Mutational analysis of a minibinder designed against an archaeal RNA methyltransferase

The target is an RNA methyltransferase from Candidatus Bathyarchaeota archaeon.

Target sequence: MREFNLIVTCPRGMEFDAVYNIKDLLSEVGDSEAEAWETDISGLILAKTRLDPIEAVRRIRDYVKANPDRVGVVKRIIPIQRYVQSRIEAIVDAVRELKDMIKENEKFRITIEKRHTQLGSREIIVEAAKLIDRKVDLENPDKIVLIEIVGPMTGISILKPSDIVNLEKEVSGAG

Starting binder sequence: QLLEALLRAVLRERDLDPDKATVRAMRVDGDIVTVEVTDDDDPDYRVVAEYAVDDDGKVPGVIIEPEQ

All structures and effects described here are computational predictions, and none has been confirmed by experiment.

The first design mutates binder proline 60 to methionine and isoleucine 63 to tryptophan. Pro60 shares a backbone hydrogen bond with target Ile110 and contacts Ile125, Ala129 and Val136, while Ile63 lies against target Lys114, Ser121, Arg122 and Ile125. The predicted annotation is strongly affinity-reducing. No reliable binding geometry emerges. Tryptophan may be too bulky here, but neither mutation is isolated. The starting sequence remains the template, the best design so far.

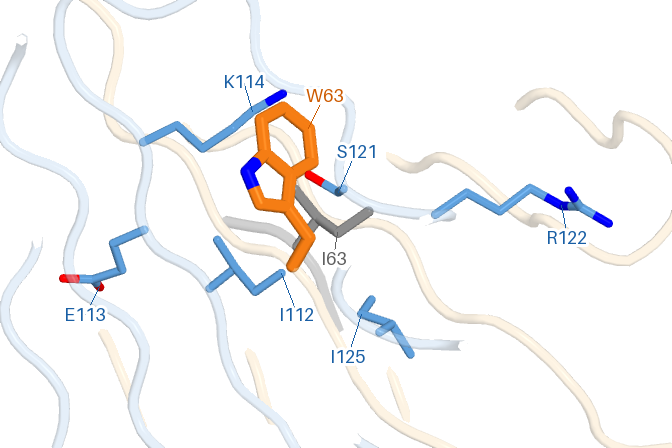
Isoleucine 63 to tryptophan near target Lys114, Ser121 and Ile125, with the old side chain gray, the new one orange and target residues blue. In every panel, a dashed line is a polar contact in that particular model; the text goes by what most predictions agree on, which may be fewer bonds.

The next design changes loop alanine 52 to valine and strand valine 62 to methionine. Ala52 touches target Ile125, while Val62 pairs with the target backbone at Ile110 and Ile112 and contacts Thr111 and Leu138. If both are introduced, binding is predicted to improve. Val52 meets target Arg122, and Met62 reaches target Arg109 with the pairing intact. The larger side chains may fill the interface better, and both enter the template.

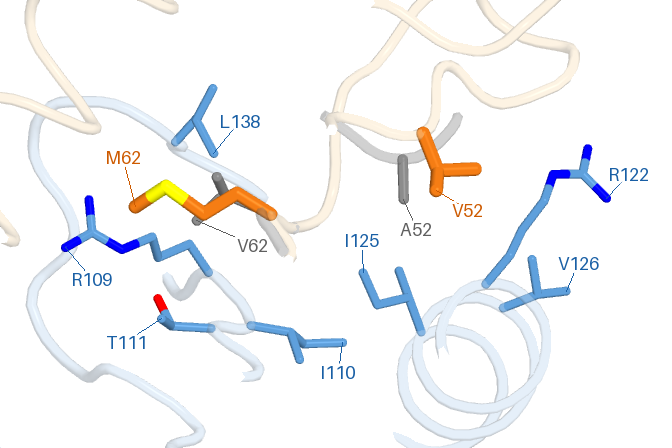
Valine 62 to methionine and alanine 52 to valine, with target Arg109, Arg122 and Ile125.

In the binder's helix, glutamate 13 is mutated to phenylalanine. Glu13 forms salt bridges with target Arg76 and Arg109, touches Thr111 and hydrogen bonds to Arg76 through its backbone. The computed reading is a probable gain in affinity. Phe13 keeps the backbone bond and lies against target Thr111, Glu113, Ile144, Leu146 and Ile164. Covering this largely hydrophobic patch appears to outweigh the lost salt bridges, and Phe13 is carried forward.

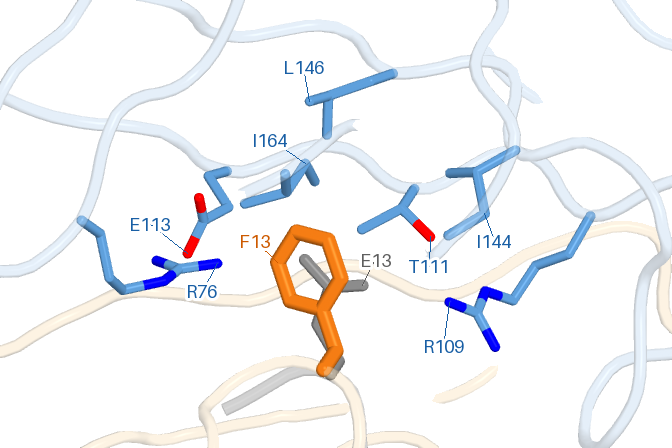
Glutamate 13 to phenylalanine, with target Arg76, Ile144, Leu146 and Ile164.

In the adjoining loop, aspartate 15 is changed to glycine. Asp15 forms salt bridges with target Arg76 and Lys169 and a hydrogen bond with Asn166. Looking at this mutation, the predicted binding verdict is unfavorable. Gly15 only grazes target Asn166 and Lys169, so the lost polar interactions probably account for the cost in this template, which keeps Asp15.

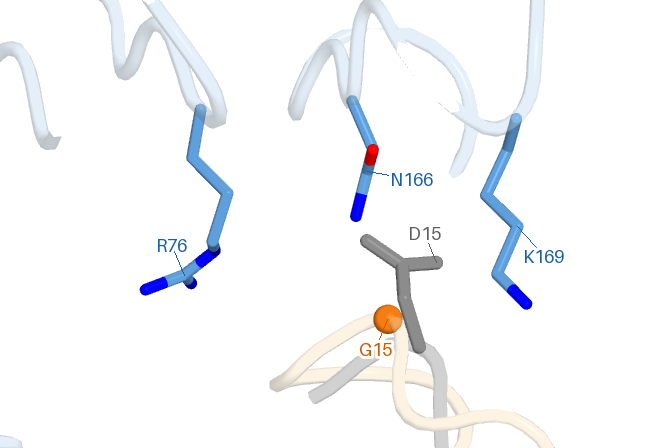
Aspartate 15 to glycine, with target Arg76, Asn166 and Lys169.

Another design converts binder methionine 62 to leucine. Met62 now contacts target Arg109, Thr111 and Leu138 alongside its backbone pairing. The computed annotation is affinity-reducing. Leu62 retains all these partners, so its contacts do not explain the result, although binder Glu50 loses a salt bridge to target Arg122. The unbranched methionine may simply fit better, and it is retained.

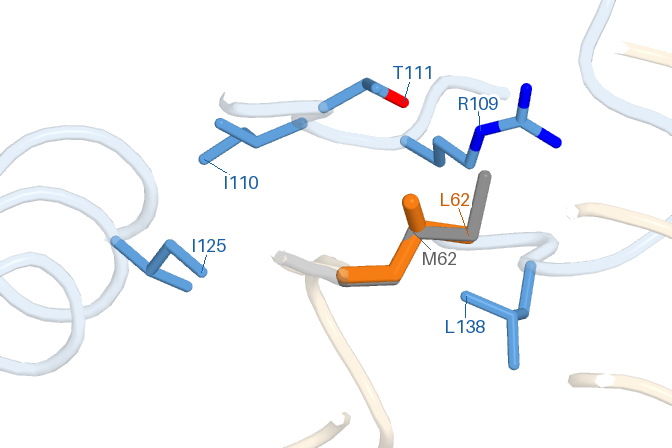
Methionine 62 to leucine, with target Arg109, Thr111 and Leu138.

The following design combines aspartate 44 to proline, methionine 62 to aspartate and glutamate 65 to aspartate. Asp44 has marginal contact with target Arg12, Met62 holds the contacts just described, and Glu65 forms a salt bridge with target Lys114. If these are introduced, the expected verdict for binding is severe impairment. The binder cannot be placed with confidence. A charge beside target Leu138 is one plausible cause among several, and the template stands.

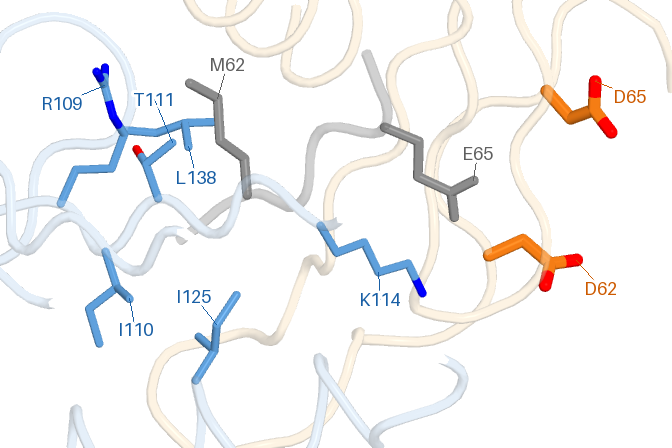
Methionine 62 and glutamate 65, each to aspartate, laid onto the template's pose near target Arg109, Lys114 and Leu138.

Binder phenylalanine 13 is next mutated to histidine, and valine 59 to leucine. Phe13 covers the hydrophobic patch, and Val59, in a loop, rests against target Leu138. The modelled reading is a probable loss in affinity. His13 retains only target Thr111 and the backbone bond to Arg76, while Leu59 scarcely reaches target Val136 and Leu138. Either loss of nonpolar contact could be responsible, and neither mutation is kept.

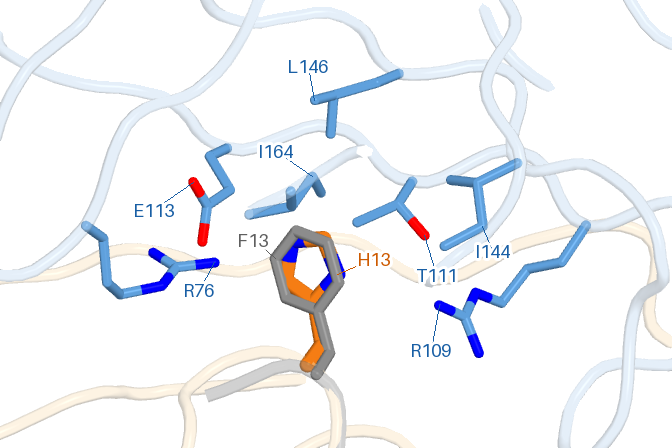
Phenylalanine 13 to histidine, with target Thr111, Ile144, Leu146 and Ile164.

A further helix design changes phenylalanine 13 to leucine and arginine 14 to glutamate. Phe13 occupies the same patch, while Arg14 forms a salt bridge with target Glu113 but lies near the like-charged Arg76 and Arg115. For this pair, the predicted binding verdict is unfavorable. Leu13 still reaches target Leu146 and Ile164 but not Thr111 or Ile144. Glu14 pairs with target Arg76 but sits near Glu113, apparently exchanging one repulsion for another. The template is unchanged.

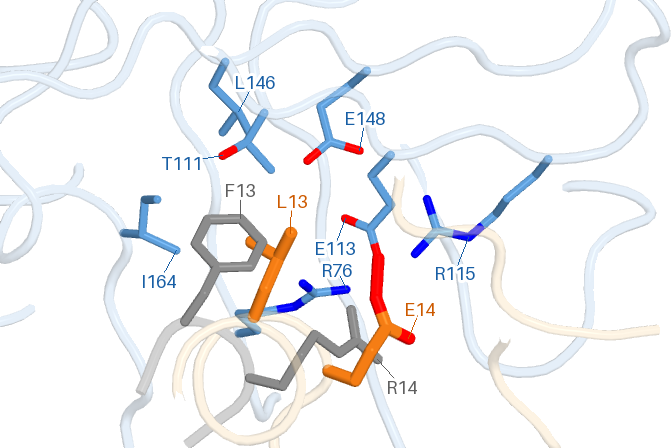
Phenylalanine 13 to leucine and arginine 14 to glutamate, with target Arg76, Glu113 and Leu146.

On the binder's pairing strand, glycine 61 is mutated to alanine and isoleucine 64 to valine. Gly61 lightly brushes target Arg109, Ile110, Ile125 and Leu138. Ile64 pairs with the target backbone at Ile112 and Lys114 and touches Glu113. The predicted annotation is strongly affinity-reducing. Val64 preserves these contacts, whereas Ala61 meets target Ile110 and Ile125, and binder Pro60 loses its backbone bond to Ile110. The added methyl group may wedge the strands apart, though it is not tested alone. The design is set aside.

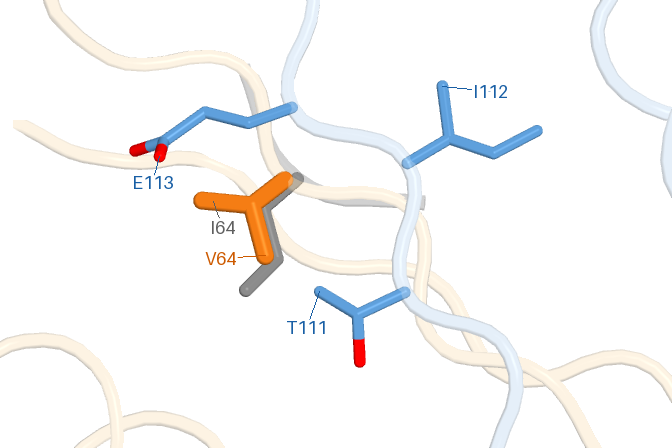
Isoleucine 64 to valine, with target Thr111, Ile112 and Glu113.

The next design joins arginine 14 to tyrosine, tyrosine 51 to leucine and isoleucine 64 to valine. Arg14 faces the mixed charges already described, strand residue Tyr51 skims target Arg122 and Leu138, and Ile64 maintains the backbone pairing. With these introduced, the expected verdict for binding is improvement. Tyr14 lies against target Arg76 and hydrogen bonds to Glu113, Leu51 contacts target Leu138, and Val64 keeps its partners. Elsewhere, binder Asp15 loses its salt bridge to target Arg76. Relief of repulsion and closer nonpolar contact may both contribute, and all three mutations enter the template. The presence of Val64 here also points to Ala61 as the liability in the preceding design.

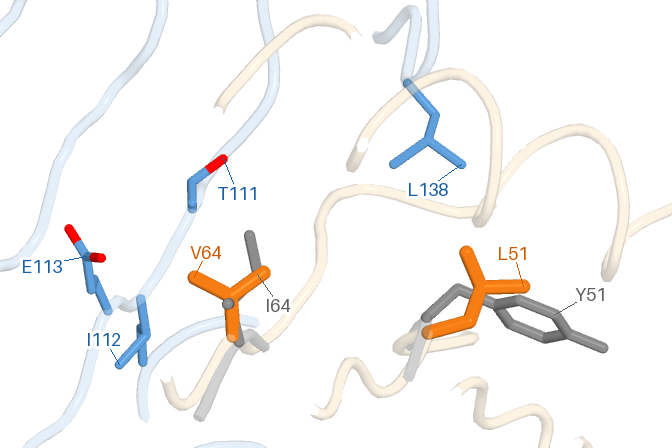
Isoleucine 64 to valine and tyrosine 51 to leucine, with target Ile112, Glu113 and Leu138.

Binder tyrosine 14 is then changed to histidine, aspartate 42 to leucine and aspartate 44 to glutamine. Tyr14 engages target Arg76 and Glu113, and the loop aspartates form salt bridges with target Lys75 and Arg12, respectively. The computed reading is probably a large loss in affinity. No dependable complex is obtained. Removing acidic groups that face basic residues may be costly, but this cannot be separated from the histidine. The template is retained.

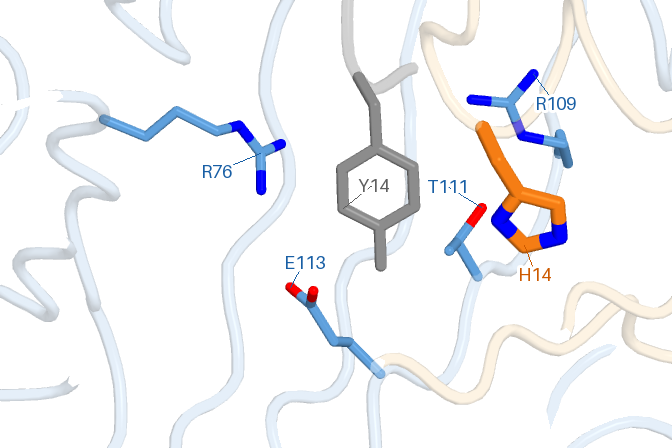
Tyrosine 14 to histidine, laid onto the template's pose near target Arg76 and Glu113.

Another design mutates alanine 5 to arginine and proline 60 to leucine. Ala5, in the helix, touches target Glu139, while Pro60 bonds to target Ile110 and contacts Ile125 and Ala129. Looking at these mutations, the predicted binding verdict is neutral. Arg5 gains a salt bridge with target Glu139 and Leu60 adds target Val126, but binder Ile63 loses contact with Ile125. Gains and losses may cancel, and neither mutation is adopted.

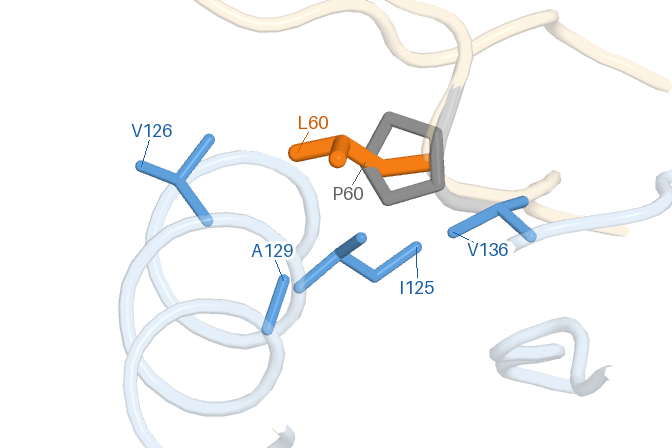
Proline 60 to leucine, with target Ile125, Val126 and Ala129.

The following design changes tyrosine 14 to leucine, aspartate 54 to proline and valine 64 to methionine. Tyr14 contacts target Arg76 and Glu113, loop residue Asp54 grazes target Arg122, and Val64 pairs with the target strand. If these are introduced, binding is predicted to be greatly impaired. Leu14 hardly reaches its partners, Pro54 makes no lasting contact, and Met64 retains the pairing. Binder Gln68 also loses hydrogen bonds to target Cys10 and Ser42. Loss of the tyrosine or a loop constrained by proline could be responsible, and the template stands.

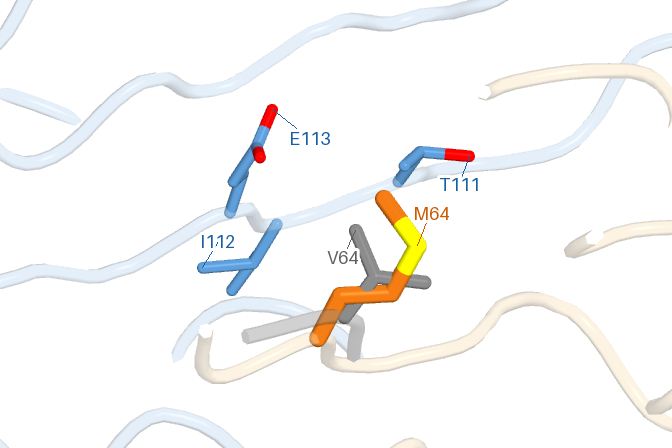
Valine 64 to methionine, with target Thr111, Ile112 and Glu113.

Binder proline 60, beside target Ile125 and Ala129, is then mutated to leucine alone. The modelled reading is probably no real difference in affinity. Leu60 keeps the backbone bond and reaches target Val126, while binder Val52 and Ile63 lose contact with target Arg122 and Ile125, respectively. Pro60 stays, but this tolerance hints that Trp63 is the more damaging mutation in the first design.

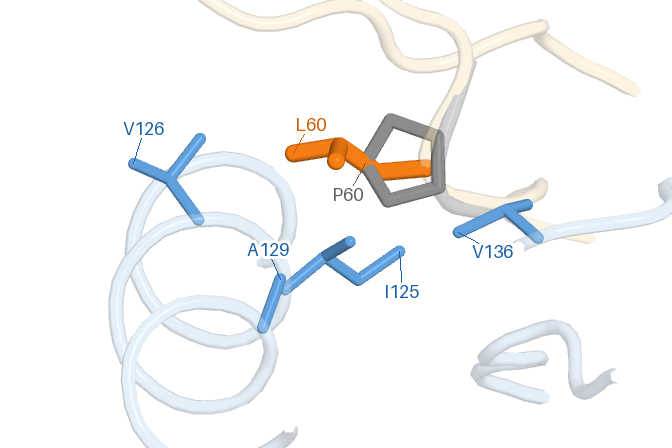
Proline 60 to leucine, with target Ile125, Val126, Ala129 and Val136.

A further design combines binder arginine 12 to glutamate with aspartate 15 to glycine. Binder Arg12 hydrogen bonds to target Asn140 and the backbone of Glu139, while Asp15 now only touches target Lys169. For this pair, the predicted binding verdict is neutral. Glu12 makes no stable contact and Gly15 only marginal ones. Glycine may cost less than before because Asp15 has already lost its salt bridges, though the contacts do not explain why losing the arginine is tolerated. Neither mutation is kept.

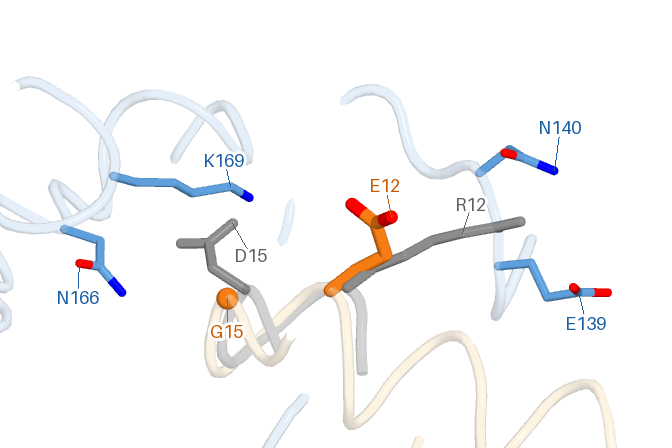
Binder arginine 12 to glutamate and aspartate 15 to glycine, with target Glu139, Asn140, Asn166 and Lys169.

The best design therefore carries Phe13, Tyr14, Leu51, Val52, Met62 and Val64. Its interface is modelled with confidence, and it is predicted to bind far better than the starting design.

Final binder sequence: QLLEALLRAVLRFYDLDPDKATVRAMRVDGDIVTVEVTDDDDPDYRVVAELVVDDDGKVPGMIVEPEQ

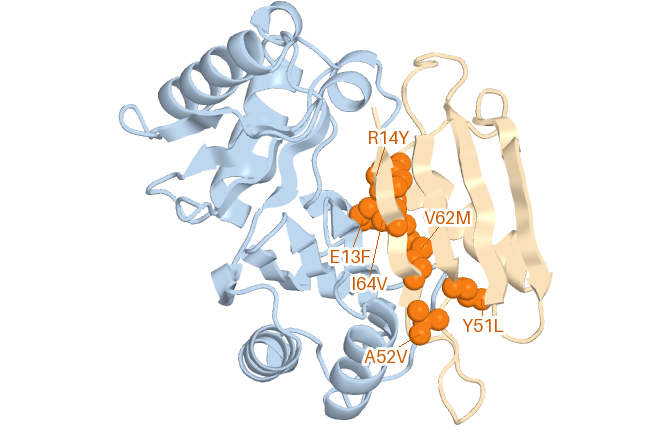
The final complex, with the target pale blue, the binder pale orange and side chains that differ from the start as orange spheres.

For this target, the predictions favor a binder whose residues 60 to 64 pair with the target backbone from Ile110 to Lys114. Along that binder segment they prefer methionine to leucine at 62, appear to want glycine at 61 and a moderately sized hydrophobic residue at 63, and accept proline or leucine at 60 and isoleucine or valine at 64. In the binder's helix, the clearest preference is for phenylalanine at 13, over target Leu146 and Ile164. Evidence from combined mutations also supports tyrosine at 14, between target Arg76 and Glu113, aliphatic residues at 51 and 52, and acidic residues at 42 and 44, facing target Lys75 and Arg12.

The predictions disfavor designs that crowd binder positions 61 or 63, place a charge at 62, or shrink the aromatic residues at 13 and 14, although each of these changes is tested only alongside others. Preserving strand pairing and hydrophobic coverage is expected to do more for affinity than adding salt bridges.